The starting design is a nanobody that sits against a patch of strands and loops on a cyclic nucleotide-binding domain-containing protein from an Acidimicrobiia bacterium. Every structure and binding outcome here comes from computer prediction, and none has been measured.

The target's sequence: MRHKDAKLELLRAVPLFANLDDGELADVGRHADEVSVGEGKVLVTQDTSGNSFYVIIEGRADVMKDGQKLAELGDGDFLGEMALLEDLPRSATVVTTAPTRVLEMHRRDFSSVLDSAPHLARKMLATLAHRLRHADEQLVT

The nanobody's starting sequence: QVQLQESGGGLVQAGGSLRLSCAVSGITVSSAIMYWYRQAPGKQRELVAIISRGGGTDYADSAKGRFTISRDNTKNTVYLQMDNLKPEDTAVYYCNAVRGKDSYWGQGTQVTVSS

Folding the sequences together gives this model.
Amino acid sequence: MRHKDAKLELLRAVPLFANLDDGELADVGRHADEVSVGEGKVLVTQDTSGNSFYVIIEGRADVMKDGQKLAELGDGDFLGEMALLEDLPRSATVVTTAPTRVLEMHRRDFSSVLDSAPHLARKMLATLAHRLRHADEQLVT
Amino acid sequence: QVQLQESGGGLVQAGGSLRLSCAVSGITVSSAIMYWYRQAPGKQRELVAIISRGGGTDYADSAKGRFTISRDNTKNTVYLQMDNLKPEDTAVYYCNAVRGKDSYWGQGTQVTVSS
């Protein structure tokens, strides 16, 4: 029961899902799996097509581009939300730097949700349009 | 002063093996995340293998099952064992050490795999 609330709170912070109510968020969340990985694992590889979105439940990771560390990720951080919608090359590599638990959502599973519930897609489009109007440079990939 | 020096490259027949070495001075290899990258002519540099400070490893899909990264802390050296080499593995291989915000590169070693 309580872990269900924690998963929803992590997903609620994701901009793509900002306009979803609790029931809709729970529907999307059923397609996010908890995965545990060790230190030194690559979640996302630069210049490859990615099919998964991740939220860090607990852990740490480095964001790397061309052999340079750009940022650190920790608890509650997410990466690759636009991978649910687009098949574009990843702009960076993300490598865990501690034992890490993530929520992982694959695009194919997410697409199945949208196919069966088109109203979610409309809500997400409205969210993205609102964000674009207020922040021209903040397209999250 | 931090220096990384790759060695062990060369010409090898397809199906063969090579072991690359990255000798590190100026830092302890276990204090950094160590990477192997490669770059073929006309292509972007791509990640091949990682060994973390705690010893966790991972590999690019193209290397899984054929390449093994390892570390010898007493020699302050990182290795890449490359087995079942293919012509598409032909590239310059680079060692990279990342500690905090600092990133260090070697000069690279050429691997050429003939058919």

Residues are numbered sequentially along each chain, without an antibody numbering scheme. The nanobody's CDR2 lies along a target loop: S52 and the backbone of G54 hydrogen-bond to the target's E39, while D58 rests against K41 and V42 and hydrogen-bonds to the V42 backbone. The binder's I50 covers the target's V95, and I33 in CDR1 meets T97. The target's G67 makes a backbone hydrogen bond with S103 in CDR3 and lies against the framework's W105. Mutations are always in the binder, and each mutant is compared with its parent, the best design so far.

Computed for I to L at position 50 with G to K at position 54: much weaker binding to the target. In the parent, I50 covers the target's V95 and the G54 backbone bonds to E39. The mutant cannot be placed reliably, so its contacts are unknown. Lysine might seem a natural partner for glutamate, but opposite charges help only if the geometry lets them meet.

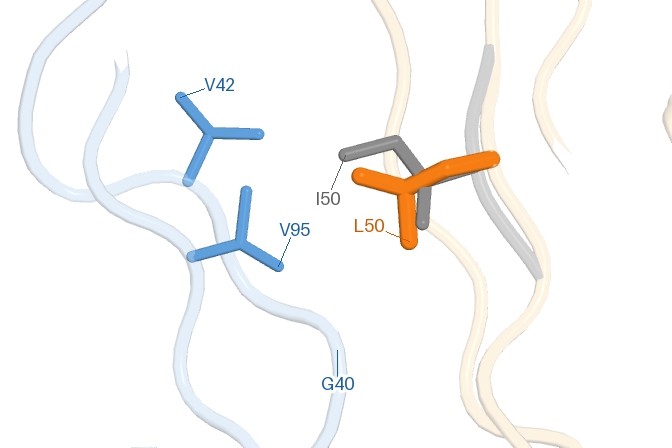
I to L at position 50, overlaid on the parent's pose near target G40, V42 and V95, with the old side chain gray, the new one orange and the target blue. Only one of the repeated predictions is pictured each time, with dashes for its possible hydrogen bonds; a bond that most other predictions lack is treated as absent in the text.

Put simply, Y to M at position 35 with G to R at position 54 is predicted to make this binder stick far less tightly. Y35 in CDR1 only grazes the target's M64 and V95. Methionine removes its ring while arginine adds bulk beside E39, and no dependable pose emerges to show which matters more.

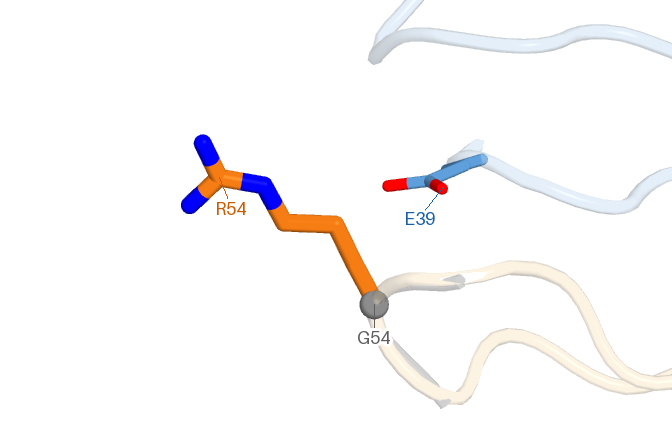
G to R at position 54, overlaid on the parent's pose beside target E39.

If G to P at position 56 and D to Y at position 58 were made, predicted binding would be severely compromised. G56 brushes the target's E39, and D58 holds K41 and V42. Proline could restrict the CDR2 backbone, and tyrosine replaces a small acid with a large ring. Either might explain why the mutant finds no clear position.

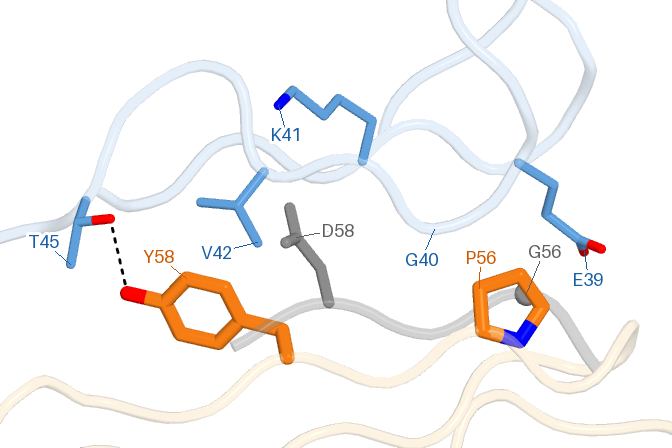
D to Y at position 58 and G to P at position 56, with target E39, G40, K41, V42 and T45.

So here's the deal with N to L at position 96 plus S to R at position 103: the mutant is expected to bind far worse. Both CDR3 residues face the target's G67, N96 loosely and S103 through a hydrogen bond. Its placement is uncertain, perhaps because this turn suits compact polar neighbors better than a greasy or long charged one.

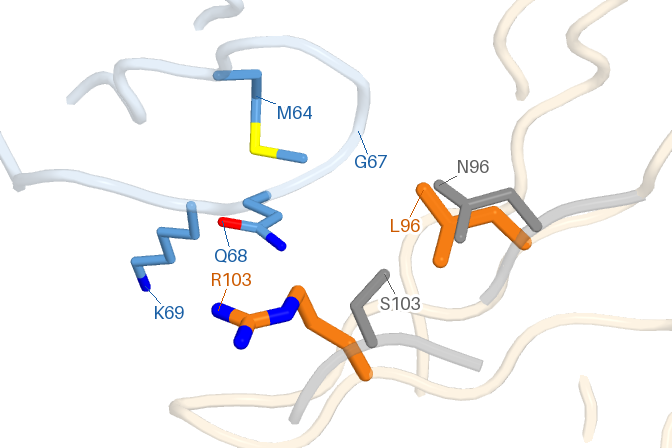
S to R at position 103 and N to L at position 96, with target M64, G67, Q68 and K69.

Taken together, D to Y at position 58 and S to R at position 103 appear to strongly disfavor binding in the prediction. They replace hydrogen-bonding partners of the target's V42 and G67, on separate parts of the site, and no trustworthy pose remains. Each has now appeared with different companions, but neither has been tested alone.

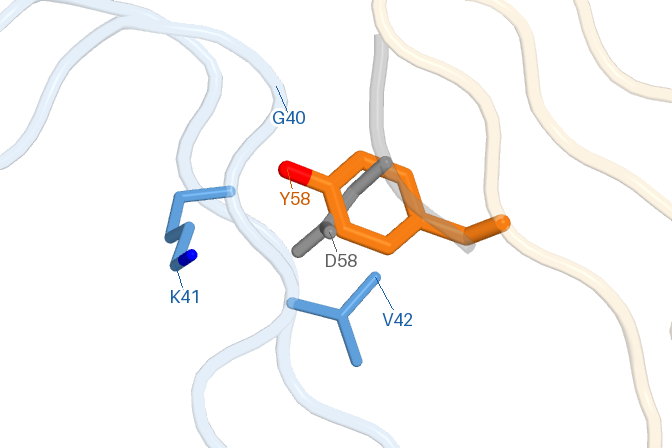
D to Y at position 58, with target G40, K41 and V42.

Computed for I to R at position 50 with S to Q at position 52: a steep loss of binding. Arginine brings a charge to where I50 covers the target's nonpolar V95, and glutamine may be too long to reproduce serine's bond to E39. Both explanations are inferences, since the mutant has no reliable pose.

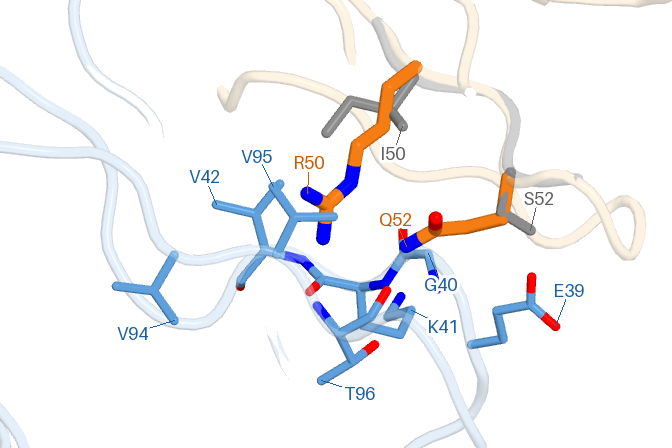
I to R at position 50 and S to Q at position 52, overlaid on the parent's pose near target E39 to V42 and V94 to T96.

Put simply, R to W at position 53 with S to D at position 103 is predicted to loosen the binder's grip greatly. R53 only skims the target's E39 and T97, though its charge may complement E39. Aspartate, meanwhile, lacks the hydroxyl that S103 offers the G67 backbone. The mutant's position is unresolved, and the cause with it.

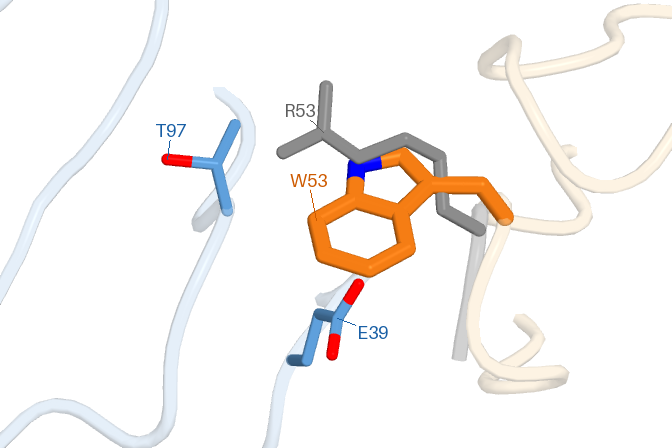
R to W at position 53, overlaid on the parent's pose near target E39 and T97.

If Y to M at position 35 were made alone, predicted binding would be compromised. The tyrosine's light touch on the target's M64 and V95 gives way to no lasting contact, and the binder shifts. Its I33 now meets M64 and V95 and its Y37 meets D66, but I50, S52 and D58 lose their packing on V95, E39 and K41. The ring probably helps set the binder's position despite its modest contacts.

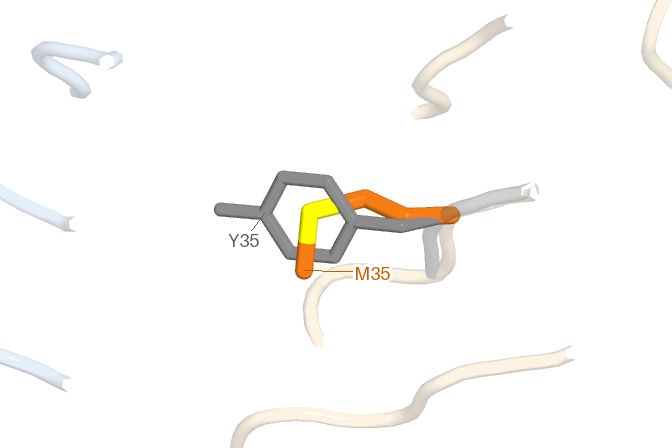
Y to M at position 35, with the parent overlaid on the mutant's pose and no target residue near enough to draw.

So here's the deal with R to N at position 53 plus G to S at position 54: predicted binding is far worse. The pair removes a positive charge near the target's E39 and alters the residue whose backbone bonds to it. Even these small polar replacements leave no credible pose, and their effects cannot be separated.

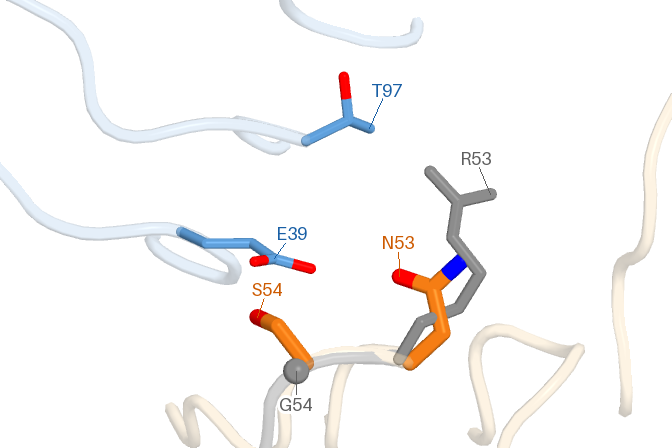
R to N at position 53 and G to S at position 54, overlaid on the parent's pose near target E39 and T97.

Taken on its own, D to N at position 58 appears to strongly disfavor binding in the model. Asparagine is nearly the same shape as aspartate, yet the hold on the target's K41 and V42 gives way to an uncertain placement. This suggests that the acidic group itself matters, plausibly because it lies beside the positive K41.

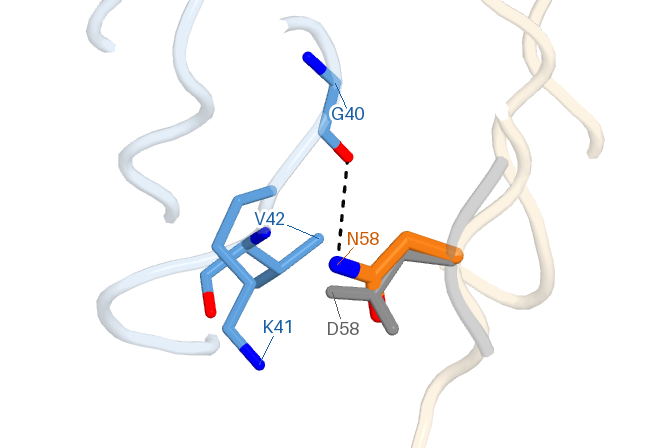
D to N at position 58, with target G40, K41 and V42.

Computed for I to L at position 50 with S to N at position 52: much weaker binding. Leucine moves the branch point of the side chain facing the target's V95, and asparagine enlarges the partner of E39. These changes look conservative, but no convincing pose results, which may mean this part of CDR2 has little spare room.

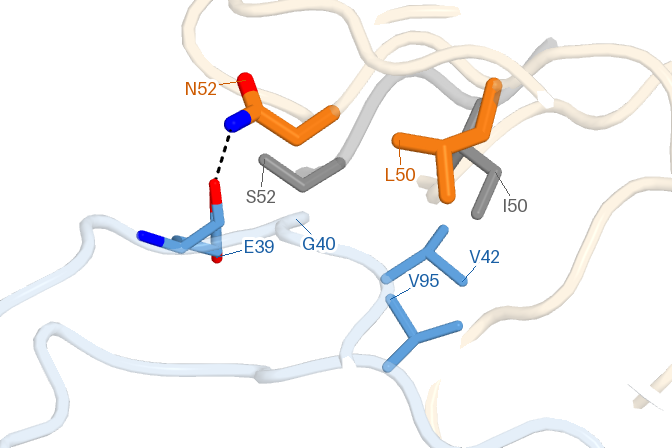
I to L at position 50 and S to N at position 52, overlaid on the parent's pose near target E39, G40, V42 and V95.

Put simply, I to V at position 50 is predicted to make this binder stick more tightly. Valine keeps isoleucine's branching but is a carbon shorter, and it only brushes the target's G40, V42 and V95. Elsewhere, the binder's Y35 now presses on V95, L47 on V42 and S103 on Q68. Trimming this side chain seems to let the surrounding surfaces close up. The mutant becomes the parent.

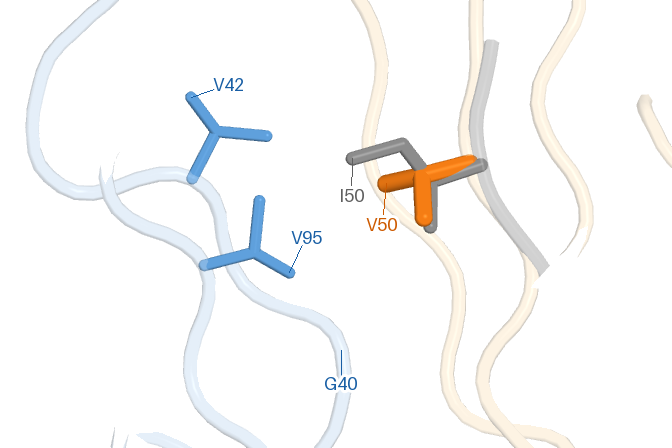
I to V at position 50, with target G40, V42 and V95.

If G to N at position 56 and S to T at position 103 were made, predicted binding would be improved. Where glycine grazed the target's E39 and G40, N56 hydrogen-bonds to the E39 backbone. T103 stays against Q68 but gives up serine's bond to G67. The binder's D58 gains a salt bridge with K41, Y37 meets G67 and the G100 backbone bonds to K69, while T57 loses a backbone bond to K41. Neither mutation can be credited alone, and both pass into the new parent.

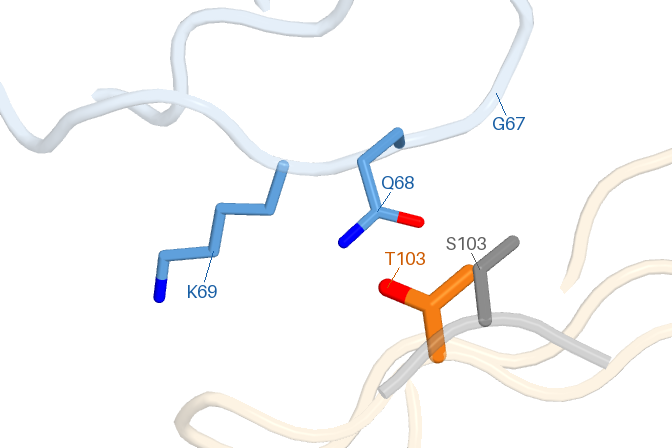
S to T at position 103, with target G67, Q68 and K69.

So here's the deal with S to F at position 52 plus N to D at position 56: the mutant is expected to bind far worse. Both parent residues hydrogen-bond to the target's E39. Phenylalanine is bulky and has no hydroxyl, while aspartate puts a negative charge near the glutamate. Either could account for the lack of a settled pose.

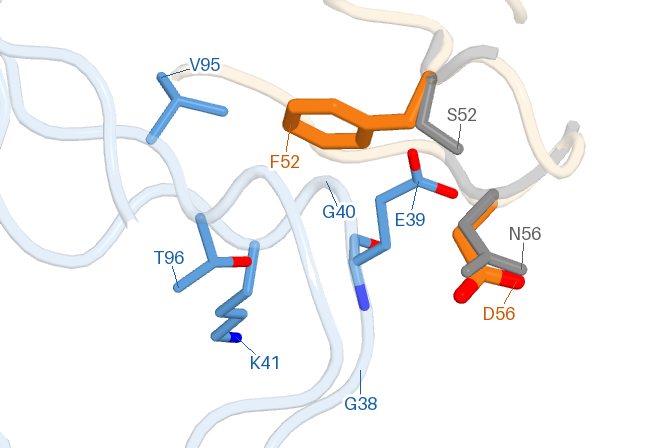
S to F at position 52 and N to D at position 56, overlaid on the parent's pose near target G38 to K41, V95 and T96.

Taken as a pair, R to L at position 53 and N to D at position 56 appear to strongly disfavor binding in the prediction. In this parent, R53 forms a salt bridge with the target's E39 and bonds to the T97 backbone. Leucine's side chain can do neither, and aspartate may again repel E39. The mutant cannot be positioned reliably.

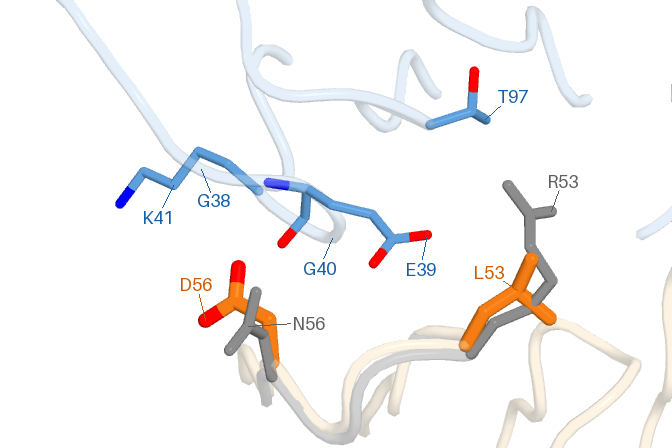
N to D at position 56 and R to L at position 53, overlaid on the parent's pose near target G38 to K41 and T97.

Computed for I to V at position 33 with G to N at position 54: tighter binding to the target. V33 touches the target's T97 more lightly than isoleucine did, and N54 lies against E39 in place of glycine's backbone bond. Position 54 can therefore take a side chain, although these contacts do not reveal which mutation helps. Both are kept.

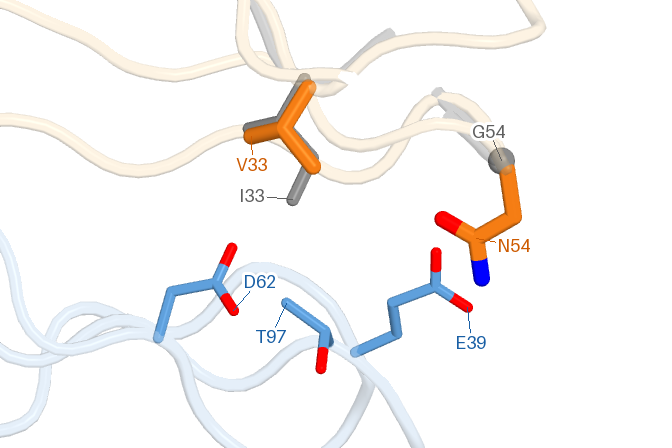
G to N at position 54 and I to V at position 33, with target E39, D62 and T97.

This mutant is the best design overall, with a confidently modelled interface and predicted binding far better than the start. It carries V33, V50, N54, N56 and T103.

Its sequence: QVQLQESGGGLVQAGGSLRLSCAVSGITVSSAVMYWYRQAPGKQRELVAVISRNGNTDYADSAKGRFTISRDNTKNTVYLQMDNLKPEDTAVYYCNAVRGKDTYWGQGTQVTVSS

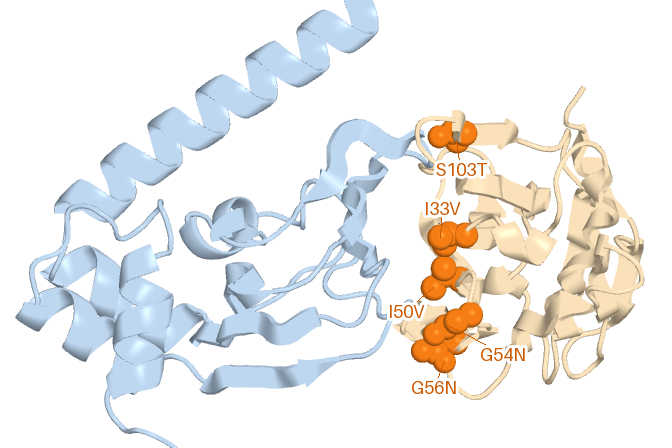
The final complex, with the target pale blue, the binder pale orange and the side chains that differ from the start as orange spheres.

The predictions favor compact, neutral polar side chains around the target's E39, supplied by the binder's S52, N54 and N56, and an aspartate at position 58 to pair with K41 and bond to the V42 backbone. Over the target's nonpolar M64, V95 and V42, they favor the ring of Y35 and the hydrophobic V98 and L47, with a small valine at position 50 apparently leaving them room. Along the target's G67 to K69, the binder's Y37, W105, T103 and V98 provide packing, while N96 and the G100 backbone provide hydrogen bonds.

The clearest things to avoid, each tested alone, are neutralizing D58 and exchanging Y35 for methionine. Paired mutations also caution, less conclusively, against leucine or arginine at position 50, enlarging S52, replacing R53, long basic side chains at 54, proline or aspartate at 56, and a charge at 103. In these predictions, the target favors small adjustments of fit that preserve its polar anchors over added bulk or new charges.